# Fitting a helical minibinder to a loop-rich surface

A binder built from helices presents its side chains in regular rows, while a surface made largely of loops offers an irregular mix of nonpolar groups, charges and exposed backbone. Matching the two is the problem posed by this site on the regulator of nucleoside diphosphate kinase from Rubripirellula obstinata. All structures and binding outcomes described here are computed, and none is measured.

Target sequence: MLPDIITMNSTIELIDLDRDESETLTLVYPDEASSAEGKLSILSPLGSELLGRRVGESVTLHLLQRETRKRVQKVAFQPERVGAFNL

Starting minibinder, 71 residues: SDKEFKKILKRTLNRTFRWFRKKFPGNKRVDKKIEEYAKKFEKASKKGEIREVFLETLKGLAKLLEELEKQ

Structure prediction before any mutation:
Amino acid sequence: MLPDIITMNSTIELIDLDRDESETLTLVYPDEASSAEGKLSILSPLGSELLGRRVGESVTLHLLQRETRKRVQKVAFQPERVGAFNL
Amino acid sequence: SDKEFKKILKRTLNRTFRWFRKKFPGNKRVDKKIEEYAKKFEKASKKGEIREVFLETLKGLAKLLEELEKQ
Repeated sequence: MLPDIITMNSTIELIDLDRDESETLTLVYPDEASSAEGKLSILSPLGSELLGRRVGESVTLHLLQRETRKRVQKVAFQPERVGAFNL
Repeated sequence: SDKEFKKILKRTLNRTFRWFRKKFPGNKRVDKKIEEYAKKFEKASKKGEIREVFLETLKGLAKLLEELEKQ
């Protein structure tokens, strides 16, 4: 599995292409989602668009008739840490 | 590579299905929807445009989760 491809539990640095602001998110299952911790559900609109993307790719999110464009700047793969993944 | 990408999408979908089955054990609606989505994804994966079907499947699962949590 390539470290520059987003998978479950990847920590991702995104740049908002319209505002040139960065954010760091971790892609998780719904039970683990927490905006305060930067944990984004795979079932969210943004989370579902991110899975399988690579560093340098952009995603366009369409919500409420708005387009939000983000680019994947960095992917850091976190080792499996919860018992459900048998670390 | 294109093969690795397809593997990542399929693995993620299967893990998400497993998560649903654990969250709602014995739920026949969940099991039926998962079977429907799995068949649709396998069919679309042979046609080459699997990301769109993957996204549609995740959106359908998100809707299912919302409905189950309102109960």

Binder helices 1 and 3 face the site. Each trial mutates the incumbent, the best design so far, and is judged against it. Target residues are always identified as such; all others belong to the binder.

## Trial 1. Position 55

The mutation is L to M at position 55 in helix 3, where leucine rests against target E49. The change decreases the binder's predicted affinity, and the starting design remains the incumbent. Methionine meets the same glutamate, so the contacts do not explain the loss.

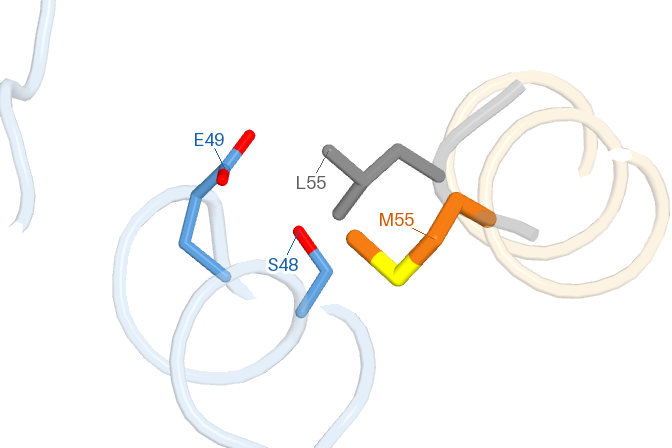
L to M at position 55, with the old side chain in gray, the new one in orange, and target S48 and E49 in blue. Throughout, dashed lines are the polar contacts of just the one model drawn; a bond that most other predictions lack is treated as absent in the text.

## Trial 2. Positions 61 and 62

Two neighbors in helix 3 change: L to K at position 61 and A to F at position 62. L61 grazes target L43, and A62 sits against it. The modeled complex suggests that the pair greatly loosens binding, and both are discarded. No reliable pose emerges. A charge beside the target leucine or a ring in alanine's space could each be responsible.

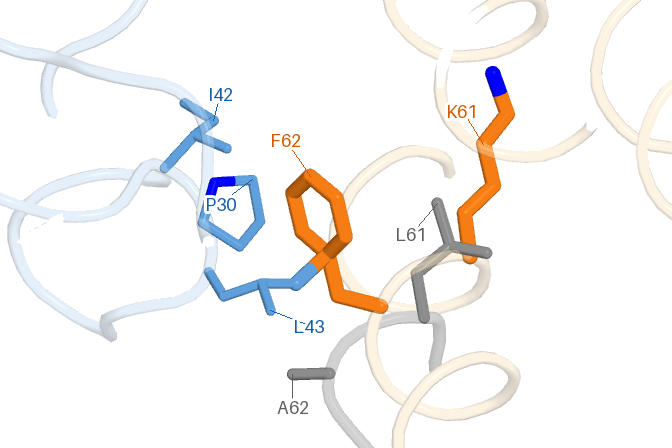
A to F at position 62 and L to K at position 61, with target P30, I42 and L43.

## Trial 3. Position 55

The leucine against target E49 now changes from L to R at position 55. Of the incumbent and this variant, neither is predicted to be the better binder, so leucine stays. Arginine hydrogen-bonds to the backbone of target E49 and L51, but also lies against the positively charged target R53. Repulsion may cancel what the hydrogen bonds supply.

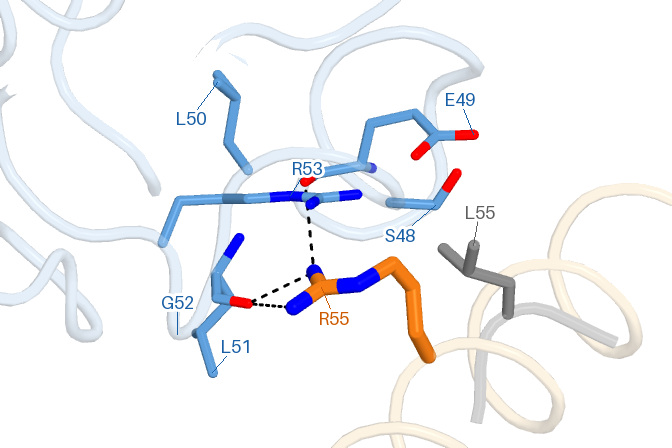
L to R at position 55, with the target stretch from S48 to R53.

## Trial 4. Position 5

In helix 1, the mutation is F to W at position 5, whose ring lies on target G52. The variant is predicted to perform worse than the incumbent and is set aside. Tryptophan covers the same glycine and finds no further partner, which suggests that the extra bulk is awkward to accommodate.

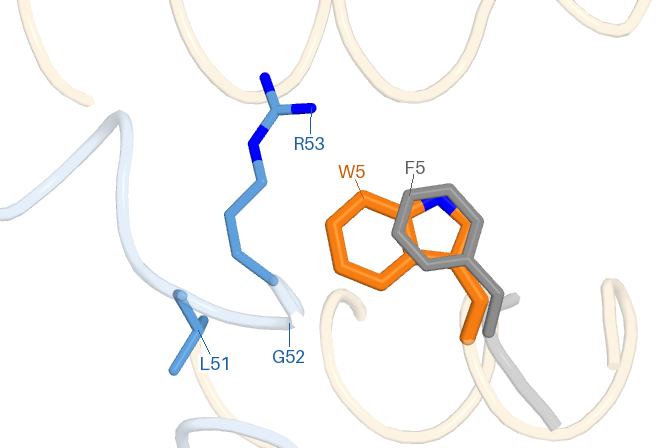
F to W at position 5, with target L51, G52 and R53.

## Trial 5. Positions 9 and 51

This trial combines L to P at position 9 in helix 1 with R to Y at position 51 in helix 3. L9 brushes target L51, and R51 hydrogen-bonds to that residue's backbone. In the prediction, this binder underperforms the incumbent, which is retained.

Neither new residue holds a steady contact, and the binder shifts, giving up packing at target T7, M8 and G52. Proline may distort helix 1, and the lost backbone bond may also matter; the two effects cannot be separated.

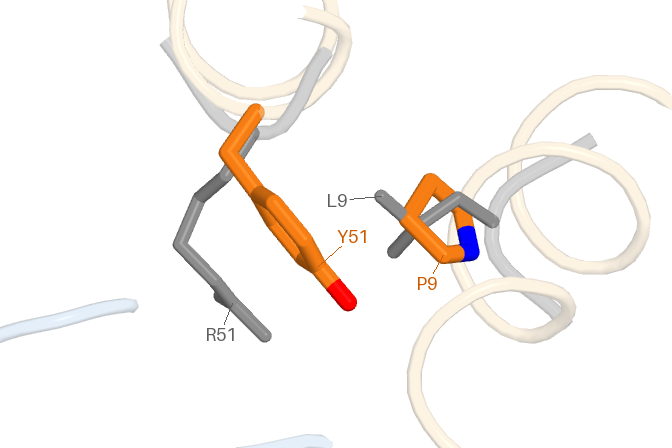
R to Y at position 51 and L to P at position 9, with the old binder overlaid on the new pose and no target residue near enough to draw.

## Trial 6. Positions 5, 9 and 54

The mutations are F to Y at position 5, L to K at position 9 and, in helix 3, F to H at position 54. F5 covers target G52, while F54 packs against target L51 and L9 skims it. Together the changes sharply decrease predicted affinity, and none is kept.

Y5 reaches target I5 and hydrogen-bonds to the backbone of target G52. H54 still meets target L51 and K9 grazes it, but T12 loses its contact there. Surrounding a nonpolar side chain with more polar groups is a plausible cost, though no single mutation can be blamed.

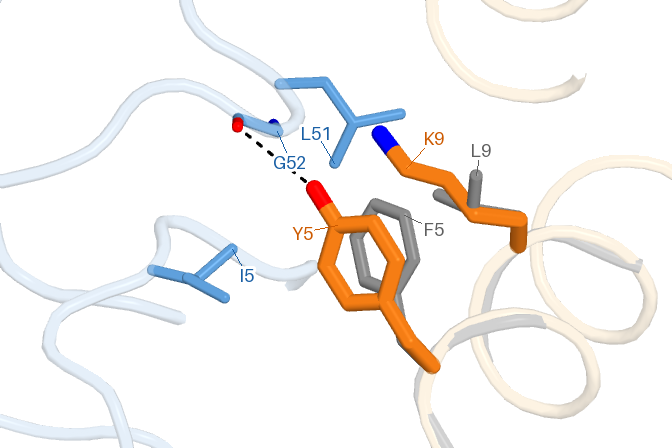
F to Y at position 5 and L to K at position 9, with target I5, L51 and G52 and the old binder overlaid on the new pose.

## Trial 7. Positions 23 and 51

Here K to E at position 23 in helix 1 accompanies R to L at position 51. K23 has no stable partner on the target, whereas R51 bonds to the backbone of target L51. The model suggests that the pair loosens binding, and the incumbent stands.

The new leucine meets target F85 in a shifted pose that loses contacts at target T7, L51 and G52. Both variants lacking R51 have moved, hinting that its hydrogen bond positions the binder, although each carries a second mutation.

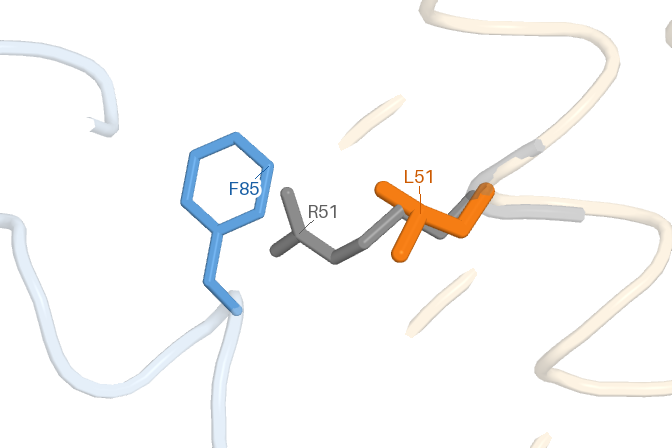
R to L at position 51, with target F85 and the old binder overlaid on the new pose.

## Trial 8. Position 5

The mutation F to L at position 5 replaces the ring over target G52. Of the two designs, the better predicted binder is the variant, which becomes the incumbent.

Leucine keeps the glycine contact, while E4 gains a salt bridge to target R54 and T12 reaches target I42. Glycine has no side chain, so its partner lies against backbone. The order of leucine, then phenylalanine, then tryptophan suggests that less bulk lets helix 1 settle more favorably there.

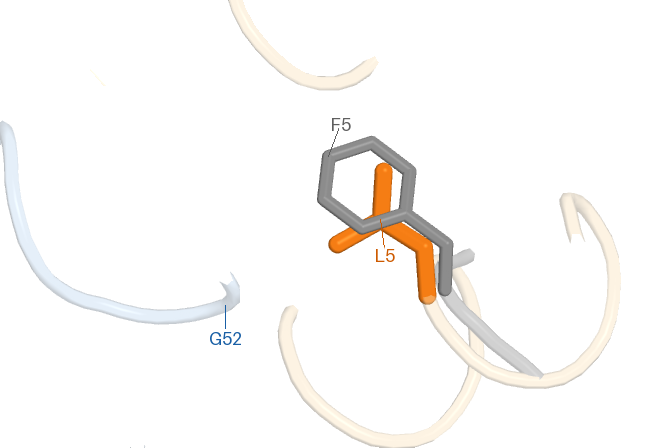
F to L at position 5, with target G52.

## Trial 9. Position 8

The mutation is I to K at position 8 in helix 1, where isoleucine nestles against target I5 and T7. The variant is expected to perform worse than the incumbent, so isoleucine stays.

Lysine still touches target T7 and forms a salt bridge with target E80. The pose shifts, however, parting L5 from target G52 and E4 from target R54. The new ion pair apparently cannot repay these losses.

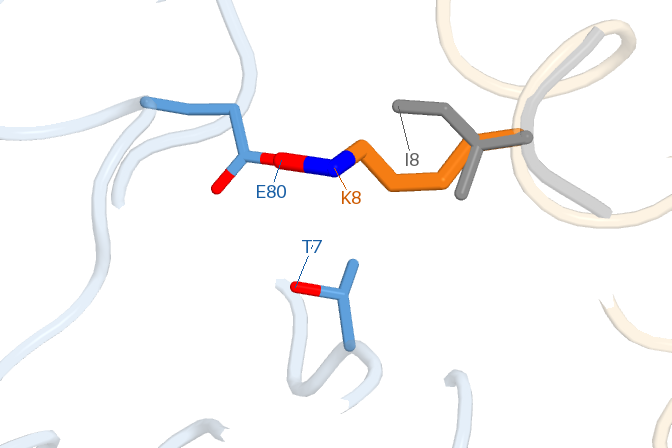
I to K at position 8, with target T7 and E80 and the old binder overlaid on the new pose.

## Trial 10. Position 16

Farther along helix 1, T to S at position 16 alters a residue in only light contact with target Y29 and L43. This binder is predicted to underperform the incumbent by a wide margin and is dropped. The model finds no dependable pose, so contacts cannot explain the result. Serine lacks threonine's methyl group, and nonpolar bulk may matter more here than the light contact implies.

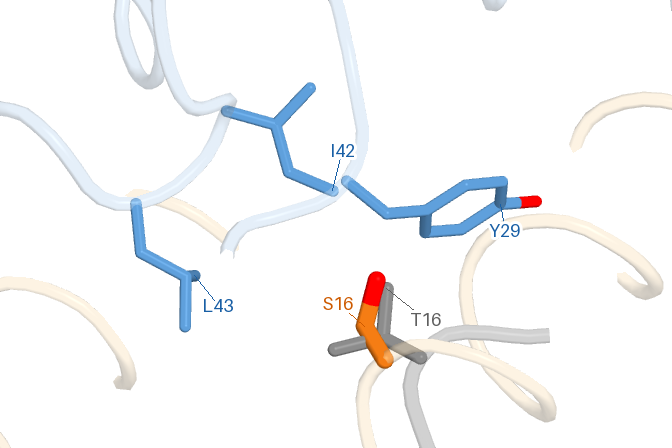
T to S at position 16, with target Y29, I42 and L43.

## Trial 11. Positions 16 and 58

This trial pairs T to L at position 16 with L to A at position 58 in helix 3. T16 skims target Y29 and L43, while L58 presses on target I42, L43 and S48. The double change increases predicted affinity, and both mutations enter the incumbent.

L16 now packs against target Y29, I42 and L43, while A58 scarcely reaches the surface. Elsewhere, I8 gains target L51, F54 gains target S48 and L61 gains target L43. Bulk has in effect passed from one helix to the other over the same nonpolar patch, probably improving the fit. The credit belongs to the pair.

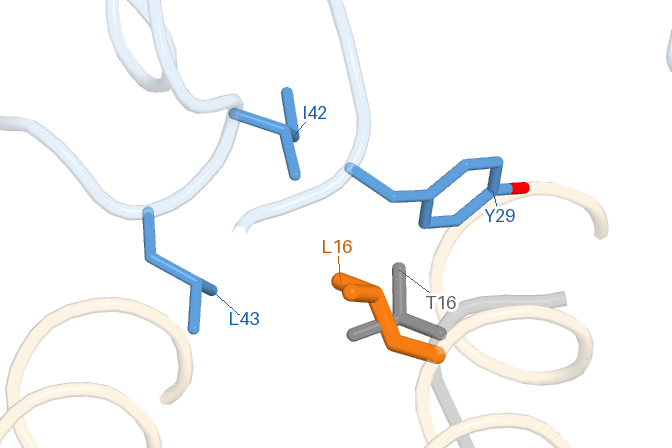
T to L at position 16, with target Y29, I42 and L43.

## Trial 12. Positions 4 and 11

Helix 1 receives E to D at position 4 and R to Y at position 11. E4 touches target I5 and forms a salt bridge with target R54; R11 has no lasting contact. The modeled complex suggests essentially unchanged binding, and neither mutation is adopted. Aspartate preserves both interactions, and Y11 adds a contact with target A84 to no evident net benefit.

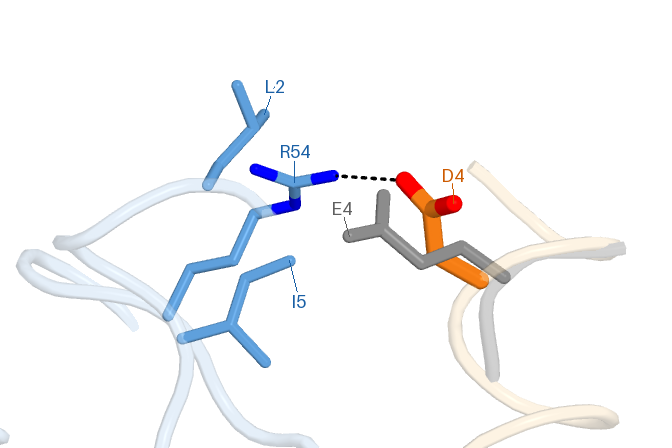
E to D at position 4, with target L2, I5 and R54.

## Trial 13. Positions 15, 58 and 61

The mutations are R to Q at position 15 in helix 1, A to W at position 58 and L to Q at position 61. R15 lies against target Y29, A58 grazes target L43 and S48, and L61 rests on target L43. The better predicted binder is by far the incumbent, which stays.

W58 contacts target I42, L43, S48 and L51 and hydrogen-bonds to the backbone of target I42. Yet both glutamines make only glancing contact, and E4 and I8 lose interactions. The large ring may displace helix 1, or the glutamines may surrender useful packing.

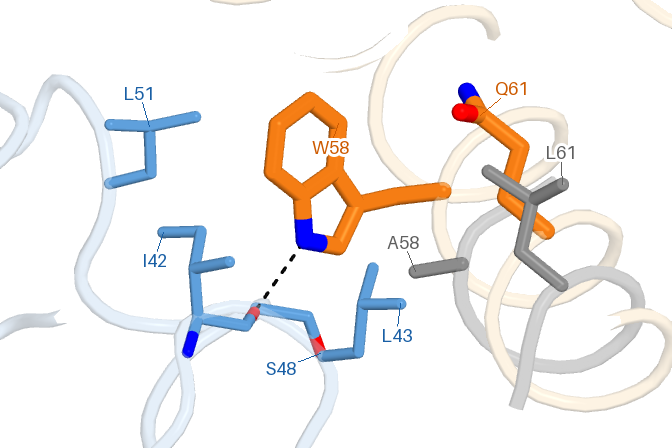
A to W at position 58 and L to Q at position 61, with target I42, L43, S48 and L51.

## Trial 14. Positions 3, 4 and 19

Helix 1 takes K to R at position 3, E to A at position 4 and W to F at position 19. K3 has no steady partner, E4 engages target I5 and R54, and W19 spans target Y29, P30 and D31. The variant is predicted to perform better than the incumbent and replaces it, with all three mutations.

R3 and A4 make no stable contact. F19 retains target P30 and D31, and L16 now reaches target P30 too. The smaller ring may make room for that leucine, though its effect is not isolated. The salt bridge from position 4 appears dispensable.

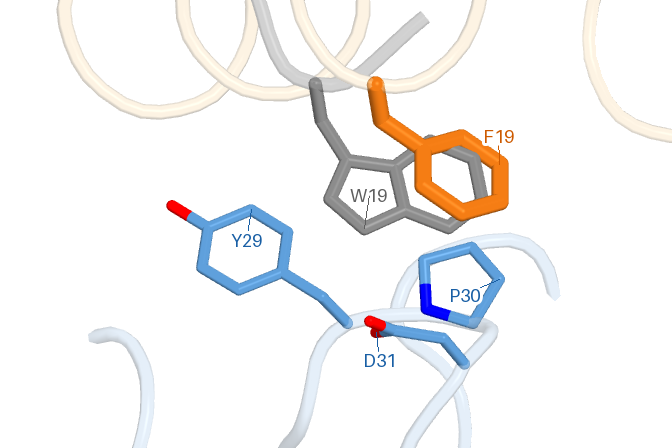
W to F at position 19, with target Y29, P30 and D31.

## Trial 15. Position 8

The mutation is I to D at position 8, where isoleucine now contacts target I5, T7 and L51. This binder falls far short of the incumbent in the prediction and is rejected.

Aspartate finds no steady partner, and the pose shifts, with L5, T12 and F19 each losing a contact. Since lysine is also unfavorable, the position probably needs nonpolar packing that neither charged residue supplies.

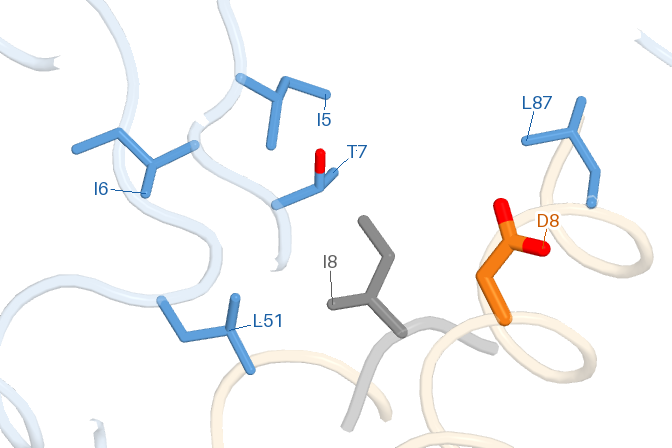
I to D at position 8, with target I5, I6, T7, L51 and L87.

## Trial 16. Positions 8, 55 and 70

Here I to D at position 8 comes with L to I at position 55 and K to A at position 70 in helix 3. I8 contacts target I5, T7 and L51, L55 contacts target S48 and E49, and K70 has no regular partner. The changes greatly decrease computed affinity, and none is carried forward.

D8 is again disengaged, and I55 only brushes the target. In the shifted pose, K59 pairs with target E49 but also approaches the like charge of target R53. Aspartate could account for the loss, given its effect alone.

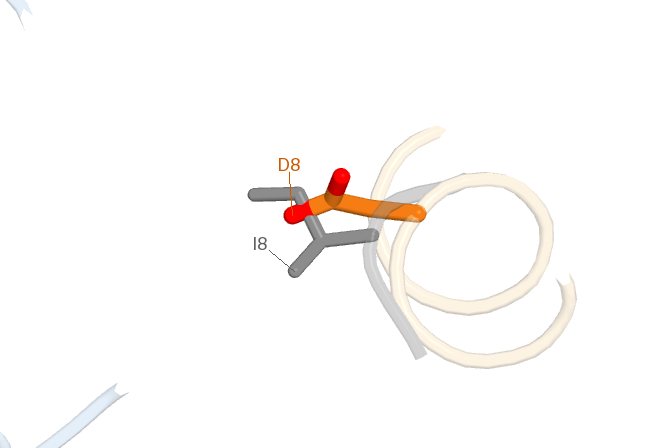
I to D at position 8, with the old binder overlaid on the new pose and no target residue near enough to draw.

## Trial 17. Positions 8, 15 and 58

The mutations are I to V at position 8, R to Q at position 15 and A to L at position 58. I8 meets target I5, T7 and L51, R15 meets target Y29, and A58 skims target L43 and S48. The model suggests much looser binding, so the incumbent is kept.

V8 falls short of target L51, while Q15 still meets target Y29. L58 recovers its earlier contacts, but L16 loses target P30 and F54 loses target I42 and S48. Leucines at 16 and 58 may compete for one patch, although the other two mutations could also contribute.

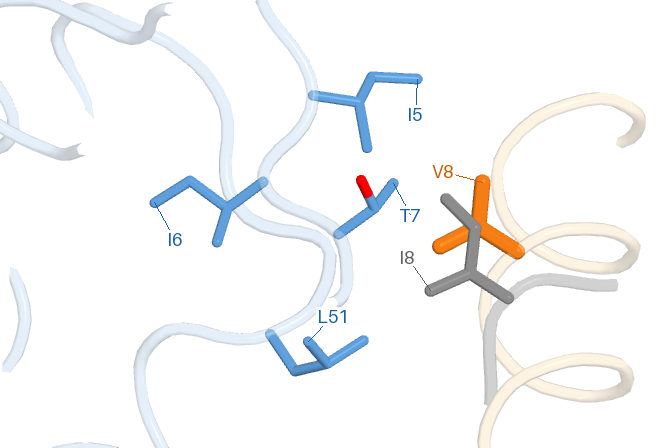
I to V at position 8, with target I5, I6, T7 and L51.

## Trial 18. Position 31

The mutation is D to E at position 31 in binder helix 2, which at this position makes no steady contact with the target. Neither design is predicted to be the better binder, and aspartate stays. Glutamate also lacks a partner and carries the same charge, which probably explains the tie.

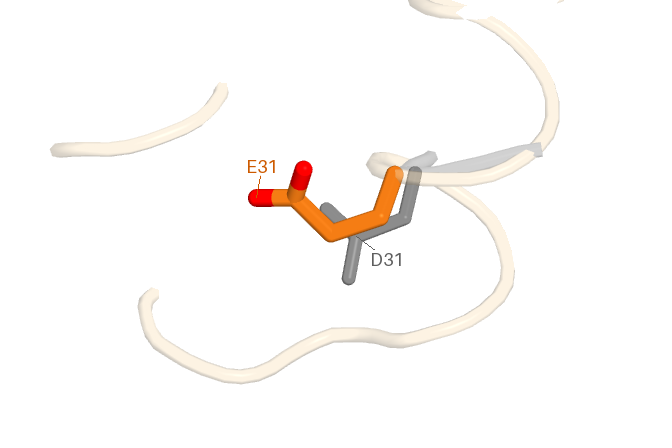
D to E at binder position 31, with no target residue near enough to draw.

## The resulting design

The best design is the incumbent from trial 14, which is predicted to bind far better than the start. It differs from the start in carrying R3, A4, L5, L16, F19 and A58.

Final sequence: SDRALKKILKRTLNRLFRFFRKKFPGNKRVDKKIEEYAKKFEKASKKGEIREVFLETAKGLAKLLEELEKQ

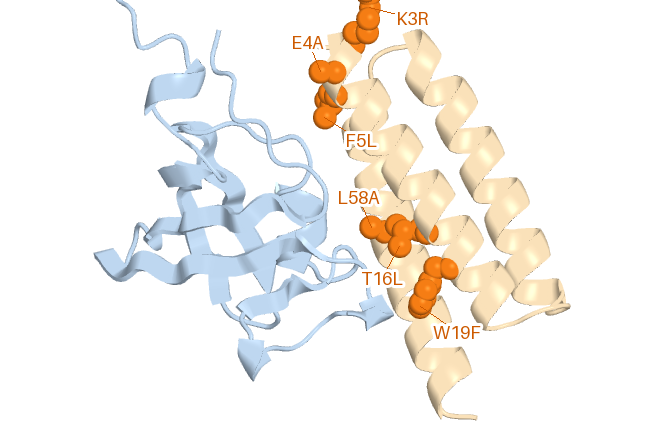
The whole final complex, with the target in pale blue, the binder in pale orange and side chains that differ from the start as orange spheres.

## What this target wants from a binder

The predictions favor a largely nonpolar face with carefully distributed bulk. On helix 1, this means leucine at position 5 over target G52, isoleucine at 8 against target I5, T7 and L51, and L9 and T12 beside target L51. Leucine at 16 covers target Y29, P30, I42 and L43, flanked by R15 on target Y29 and phenylalanines at 19 and 20.

On helix 3, the favored design keeps arginine at 51, hydrogen-bonded to the backbone of target L51 and G52 despite the nearby target R53. F54 and L55 pack around target S48, and L61 and A62 meet target L43. A small residue at 58 is favored in combination with leucine at 16.

The predictions disfavor lysine or aspartate at 8, tryptophan at 5, serine at 16 and methionine at 55. Less certainly, because the mutations come in groups, they disfavor replacing R15 or R51, proline at 9, polar residues at 9, 54 or 61, and added bulk at 58 or 62. They tend to favor preserving the packing of both helices over gaining a salt bridge or hydrogen bond at its expense.